Q: A glutamate sits between a phenylalanine and a proline in one loop of the target, a type II secretion system protein from Pseudoalteromonas. How does a nanobody meet that site?

The target sequence: MTVSAIDRATEKSELQETKMWLKNLGNRAFLLGTEILVEVERDKISIYNDVSKTSMLDSKAFKKLEFEPTLVRVNSQGFASPNSISFRYLGNESHFQFND

The starting nanobody: QVQLVESGGGLVQAGGSLRLSCAVSGRDFSRYIMGWFRQAPGKEREFVAGITASFGKTYVADSAKGRFTISRDNAKNSVYLQMDSLKPEDTALYYCAAAYLQSPSALPQPEFYDYWGQGTQVTVSS

Predicted complex (target, then binder):
């Protein structure tokens, strides 16, 4: 088992886990019955229950993923605006779509 | 609190080149999209070029495509506009602008920019 093989396994797990975590944000906003604010930074995403950022609900830090910094609002019906964010994974750029 | 100071404007003959600089004060420069806008007398302010916060993706207005290049240097908290093949119709007051945590779709839309510089005059003589 090489360092490269471990790194590739870590990459896959982080990307898949993060996509699932992001997909679930709509459900979290709906179940809370409130709008949530998603602060996307280059290597961290933080979730707040209001625009004043008085109460952090969750956060996730990333080792391999990088994001274009963006502020996303997820309303109480579970819909995000903007509906996508840009990320880079091992030099490859892609987009995550919140609303299919 | 962000302050933007443009420099590098001046008088140049048609076909010439200028490089505009925008010094950005304040924290978290890498969280701002940056744009260059211009306004000629009697005209609306128009988008010239923009660059995303972290990935550095660039967008250039059709009137400037192939002639103008935007870049940023996060170590120097600076944004640049390289202007080549200048034409008299490029004569305008050029503004640097910054918007916090905005998506790339906001780049050409002046209403999304929170901070603006005072502008630097570019005059292109025929």
């Amino acid at each position: 088992m090489t360092v490269s093989a471990i790194d590739r396994a870590t990459e896959k797990s982080e990307l898949q886990e993060t996509k699932m975590w992001l997909k679930n944000l709509g459900n979290r906003a709906f179940l809370l019955g409130t709008e949530i604010l998603v602060e996307v930074e280059r290597d961290k995403i933080s979730i707040y229950n209001d625009v004043s950022k008085t109460s952090m609900l969750d956060s996730k830090a990333f080792k391999k993923l990088e994001f274009e910094p963006t502020l996303v609002r997820v309303n109480s019906q579970g819909f995000a605006s903007p509906n996508s964010i840009s990320f880079r994974y091992l030099g490859n750029e892609s987009h995550f779509q919140f609303n299919d | 609190q962000v302050q933007l100071v443009e420099s590098g404007g001046g008088l140049v003959q048609a076909g010439g080149s200028l490089r505009l600089s925008c010094a950005v004060s304040g924290r978290d420069f890498s969280r701002y999209i940056m744009g260059w806008f211009r306004q000629a007398p009697g005209k609306e302010r128009e988008f010239v070029a923009g660059i995303t916060a972290s990935f550095g993706k660039t967008y250039v207005a059709d009137s400037a495509k192939g002639r103008f290049t935007i870049s940023r240097d996060n170590a120097k908290n600076s944004v640049y506009l390289q202007m080549d093949s200048l034409k008299p119709e490029d004569t305008a007051l050029y503004y640097c602008a910054a918007a916090y945590l905005q998506s790339p779709s906001a780049l050409p839309q002046p209403e999304f920019y929170d901070y603006w510089g005072q502008g630097t005059q570019v005059t292109v003589s025929s």

A: Every structure and outcome here is a computed prediction, with no assay behind it. Numbering runs sequentially along each chain.

That glutamate is the target's Glu68, and the binder's CDR2 gathers around it: Thr52 hydrogen-bonds to it, as do the backbones of Ala53, Ser54 and Phe55. The binder's Arg31 forms a salt bridge with target Glu41, and its Lys57 with target Glu93. In CDR3, Leu101 makes a backbone-to-backbone hydrogen bond with target Leu71.

Q: Each mutation changes the binder's best design so far, the incumbent. What does Tyr100 to Asn do?

A: Predicted affinity decreases sharply. Tyr100, in CDR3, only grazes target Glu39, yet the mutant has no reliable placement on the target. So light a contact doesn't explain the loss; perhaps the ring supports the loop's shape.

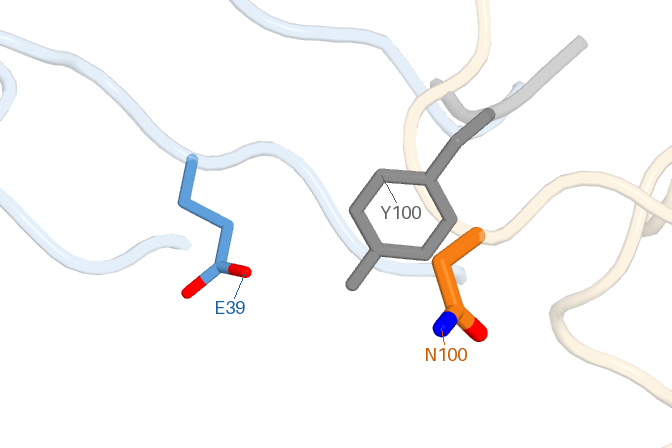
Tyr100 to Asn near target Glu39, with the old side chain gray, the new one orange and target residues blue. Throughout, dashed lines are the polar contacts of just the one model drawn; the text goes by what most predictions agree on, which may be fewer bonds.

Q: What about Ser30 to Gly, Ser54 to Asp, Phe55 to Leu and Ser103 to Gly?

A: The calculation strongly disfavors them, and no dependable complex emerges. The Phe55 ring lies against target residues 66–68 and 86–88, which leucine may cover less well, while Asp54 would bring negative charge beside Glu68. Neither can be singled out.

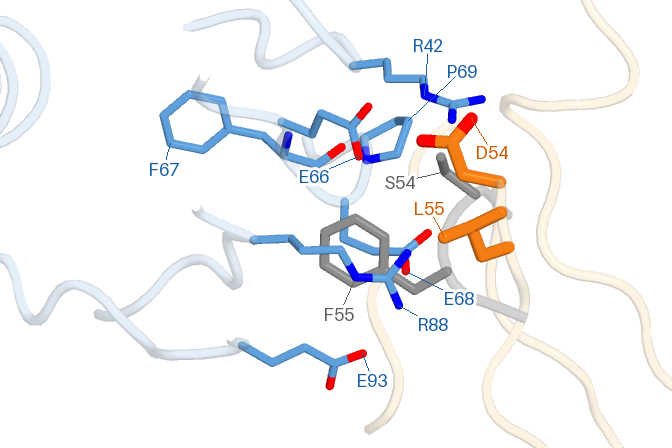
Phe55 to Leu and Ser54 to Asp, overlaid on the incumbent's pose near target Phe67, Glu68 and Arg88.

Q: And Ser30 to Thr, Arg31 to Phe, Ala53 to Val and Leu101 to Arg?

A: The modelled interaction gets much weaker, and the binding position becomes uncertain. Phenylalanine cannot replace Arg31's salt bridge to target Glu41. The mutant also gives up the leucine that nestles against target Glu39, Pro69 and Thr70.

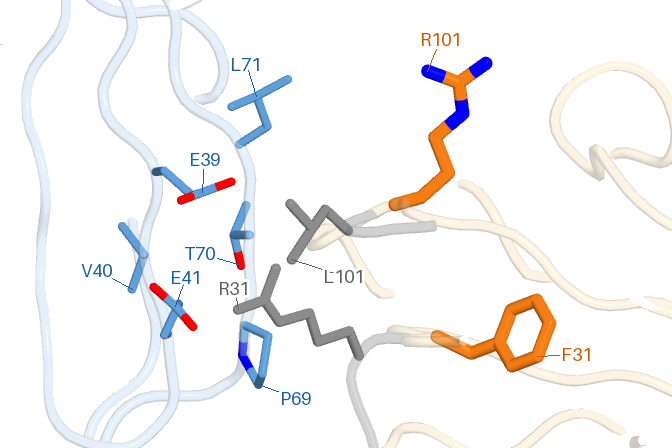
Leu101 to Arg and Arg31 to Phe, overlaid on the incumbent's pose near target Glu39, Glu41 and Pro69.

Q: How does Leu101 to Asn fare?

A: It is predicted to diminish binding greatly, leaving no trustworthy pose. Asparagine is close to leucine in size but polar, so it probably suits target Pro69 and the carbon atoms of Glu39 and Thr70 poorly.

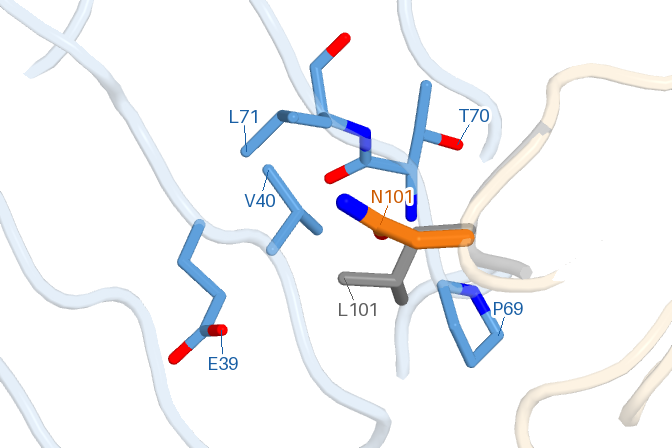
Leu101 to Asn, overlaid on the incumbent's pose near target Glu39, Pro69 and Thr70.

Q: Suppose Thr52 goes to Arg, Ala53 to His, Ser54 to Ile and Leu101 to Lys?

A: Predicted affinity decreases steeply, with no settled docking. Three small CDR2 residues that hydrogen-bond to target Glu68 all become bulky, and crowding may outweigh arginine's complementary charge. Losing Leu101 could also account for the result.

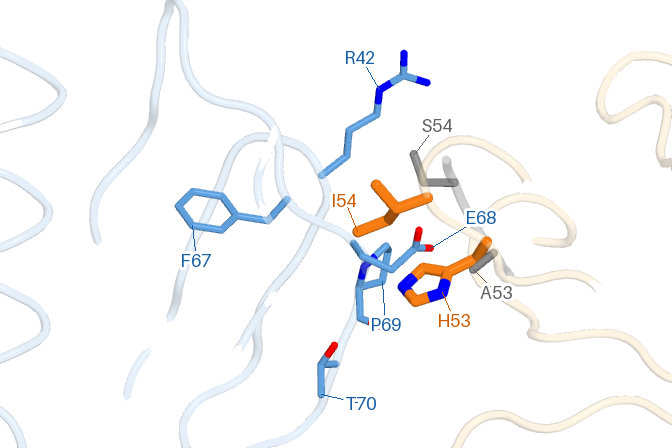
Ser54 to Ile and Ala53 to His, overlaid on the incumbent's pose near target Glu68 and Pro69.

Q: What of Ser30 to Asp, Ala99 to Leu, Leu101 to Arg and Gln102 to Arg?

A: This mutant is heavily disfavored by the calculation and cannot be placed with confidence. Ser30 and Gln102 only brush target Pro69, and Ala99 makes no lasting contact. Leu101 is thus the likeliest loss, though it isn't isolated here.

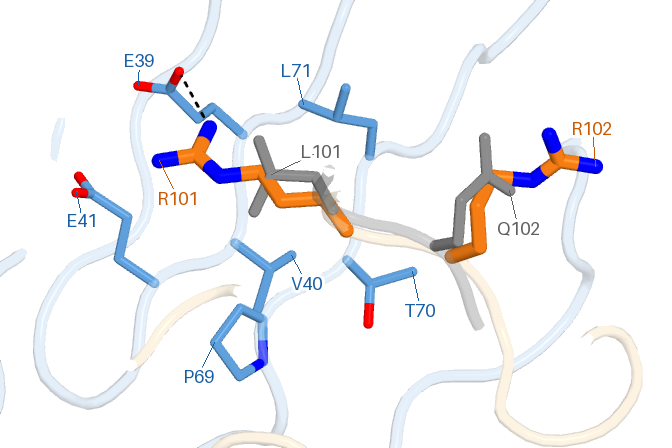
Leu101 to Arg and Gln102 to Arg, with target Glu39, Pro69 and Thr70.

Q: And Ser30 to Arg, Arg31 to Gln, Phe55 to Leu and Gly56 to Phe?

A: The modelled interaction gets far weaker, with no clear binding mode. The charge facing target Glu41 goes, as does the broad ring at binder position 55. A ring replacing Gly56, at the fringe of target Glu68, evidently doesn't compensate in this combination.

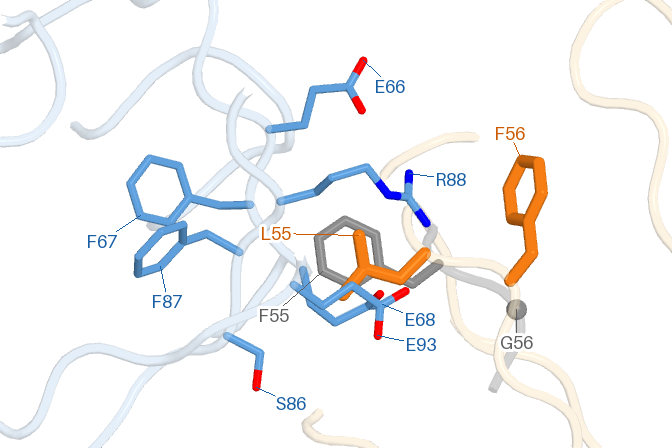
Phe55 to Leu and Gly56 to Phe, with target Phe67, Glu68 and Arg88.

Q: What does Leu101 to Ser do?

A: Predicted affinity decreases by a wide margin, and the pose is unresolved. Serine could in principle keep the backbone bond to target Leu71, but it offers little surface to Pro69 and Thr70. That bond probably needs side-chain packing to support it.

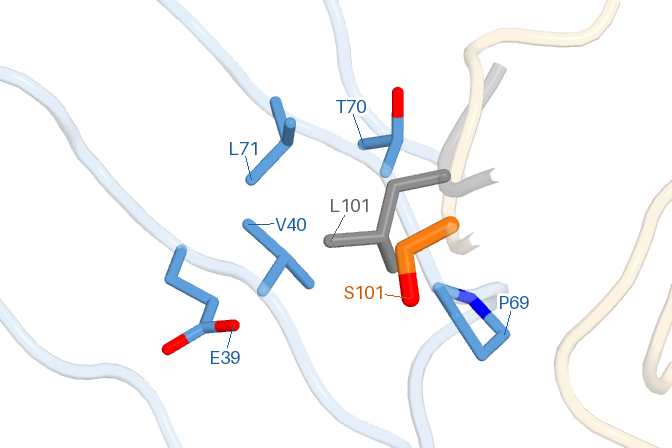
Leu101 to Ser, with target Pro69, Thr70 and Leu71.

Q: How about Ser103 to Arg?

A: It is predicted to diminish binding. In CDR3, Ser103 skims target Thr70, whereas arginine rests against target Pro82. The new contact doesn't explain the decline; a long, flexible, charged side chain may be costly to hold there.

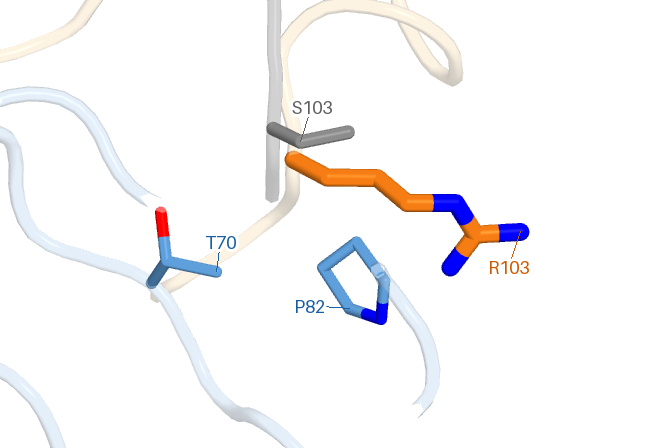
Ser103 to Arg, with target Thr70 and Pro82.

Q: What about Tyr100 to Leu, Gln102 to Arg, Pro104 to Ser and Ser105 to Pro?

A: The calculation strongly disfavors this mutant and finds no convincing complex. The original residues touch the target faintly at most, so lost contacts say little. Moving a proline and removing the tyrosine may reshape CDR3 around Leu101.

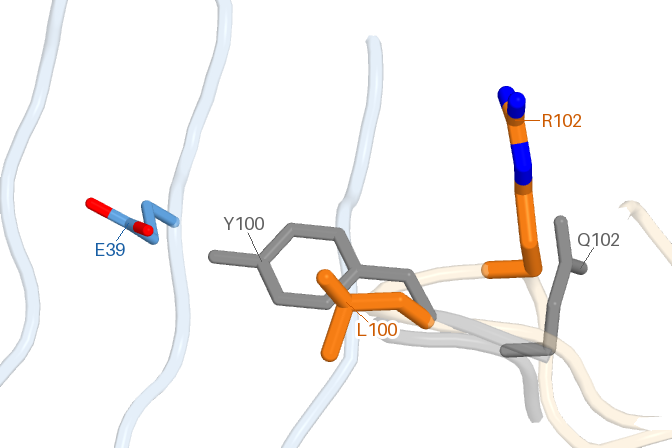
Gln102 to Arg and Tyr100 to Leu, with target Glu39.

Q: And Ser103 to Pro?

A: Predicted affinity increases, and this mutant becomes the incumbent. Where serine just brushes target Thr70, proline packs against both Thr70 and Pro82, and the binder's Ser54 gains packing against target Glu68. The compact, nonpolar ring seems to fit this patch and may also stiffen CDR3.

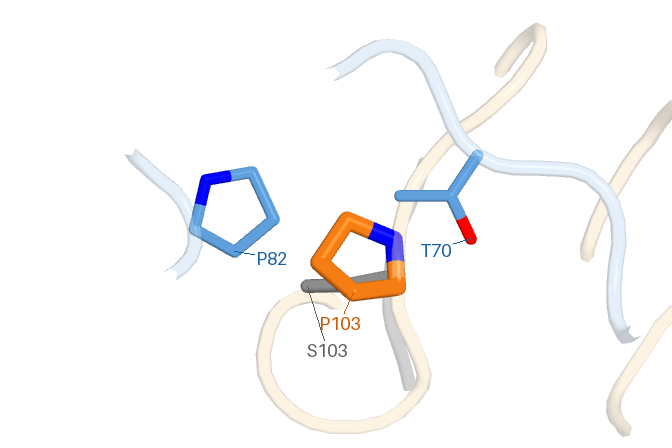
Ser103 to Pro, with target Thr70 and Pro82.

Q: What does Leu101 to Ile do?

A: The modelled interaction gets much weaker, and a reliable pose is lost. The incumbent's leucine fits against target Glu39, Pro69, Thr70 and Leu71. Isoleucine is just as hydrophobic but branches nearer the backbone, which suggests that shape matters too.

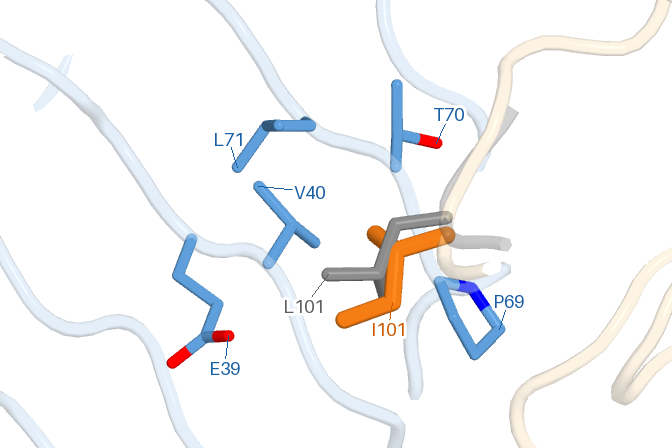
Leu101 to Ile, with target Glu39, Pro69, Thr70 and Leu71.

Q: How does Ala53 to Pro fare?

A: It is disfavored by the calculation. Proline lies against target Glu68 and Pro69, but lacks the backbone NH to keep alanine's hydrogen bond with Glu68. The binder's Phe55 gains contact with target Glu93, while its Pro103 comes away from Thr70 and Pro82. Those losses plausibly outweigh the gains.

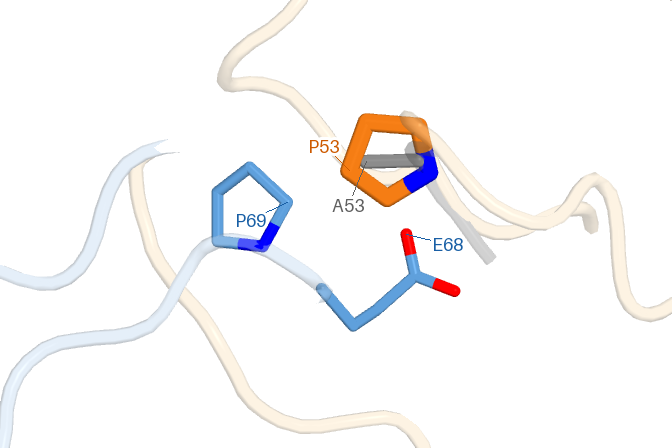
Ala53 to Pro, with target Glu68 and Pro69.

Q: What of Ser30 to Asn, Arg31 to Lys, Ala53 to Pro and Lys57 to Thr?

A: Together they are predicted to boost binding, and all four join Pro103 in the incumbent. Lys31 forms salt bridges with both target Glu39 and Glu41, where arginine paired only with Glu41, and also leans on Pro69. Thr57 trades a salt bridge with target Glu93 for a hydrogen bond, and Phe55 now reaches Glu93 too. Asn30, like serine, only skirts target Pro69, while Pro53 packs against it but again forfeits the bond to Glu68.

The extra salt bridge is a plausible source of the gain, but no single mutation can take credit. Since Pro53 alone is disfavored, it either depends on its companions or is carried by them.

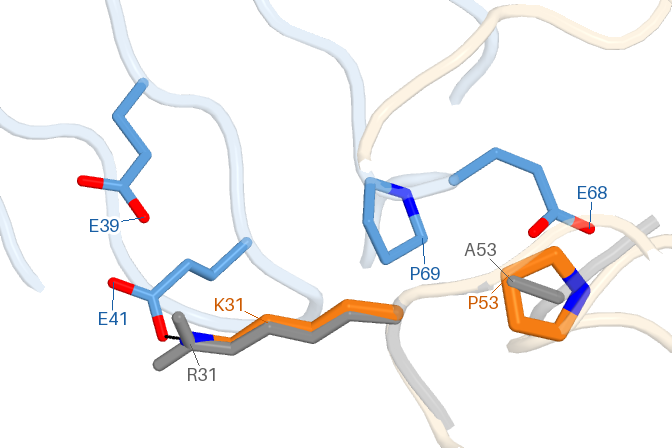
Arg31 to Lys and Ala53 to Pro, with target Glu39, Glu41, Glu68 and Pro69.

Q: And Ser54 to Lys, Phe55 to His, Tyr100 to Asn and Pro104 to Thr?

A: Predicted affinity decreases sharply, with no secure placement. The incumbent's Ser54 tucks against target Arg42 and hydrogen-bonds to the Phe67 backbone; lysine would put a long positive side chain near that arginine. Histidine is smaller and more polar than Phe55, and Asn100 is already strongly disfavored alone, so the cause is ambiguous.

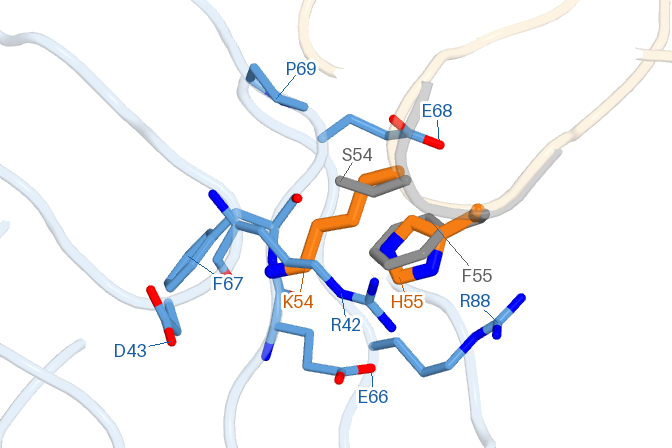
Phe55 to His and Ser54 to Lys, overlaid on the incumbent's pose near target Arg42, Phe67 and Glu68.

Q: What about Pro53 to Gln, Thr57 to Leu, Leu101 to Lys and Pro104 to Leu?

A: The modelled interaction gets far weaker, although the mutant still docks. Gln53 hydrogen-bonds to the backbone of target Pro69, and Lys101 keeps the Leu71 backbone bond while forming a salt bridge with Glu39. However, the binder's Lys31 loses its own bridge to Glu39 and its packing on Glu41, so the lysines may compete. Leu57 cannot hydrogen-bond to target Glu93, Ser54 leaves target Arg42, and Leu104 makes no lasting contact.

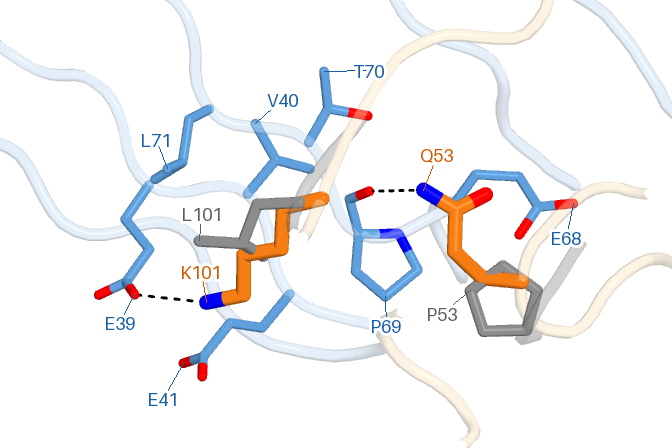
Leu101 to Lys and Pro53 to Gln, with target Glu39, Glu41, Glu68 and Pro69.

Q: Which design is best overall?

A: The incumbent carrying Asn30, Lys31, Pro53, Thr57 and Pro103. The calculation favors it strongly over the start and models its interface with confidence.

Its sequence: QVQLVESGGGLVQAGGSLRLSCAVSGRDFNKYIMGWFRQAPGKEREFVAGITPSFGTTYVADSAKGRFTISRDNAKNSVYLQMDSLKPEDTALYYCAAAYLQPPSALPQPEFYDYWGQGTQVTVSS

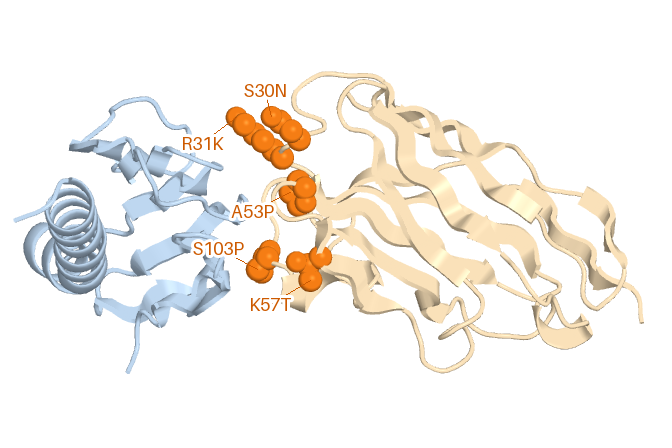
The final complex, with the target pale blue, the binder pale orange and the side chains that differ from the start as orange spheres.

Q: What does this target want from a binder?

A: The predictions favor leucine at binder position 101, packed against target Pro69 and Thr70 with its backbone bonded to Leu71; even isoleucine is a poor substitute. Nearby they favor a compact proline at 103, against target Thr70 and Pro82, and tyrosine at 100, perhaps for loop shape.

The favored design also has small hydroxyl side chains at 52 and 54 around target Glu68, a broad aromatic ring at 55, a lysine at 31 spanning target Glu39 and Glu41, and a hydrogen-bonding partner for target Glu93 at 57. These preferences are less certain, since those positions change only in combination.

The predictions argue against polar replacements for Leu101, arginine at 103, proline at 53 on its own and, more tentatively, bulk around target Glu68. Although the site is rich in glutamate, fit appears to matter more than added positive charge.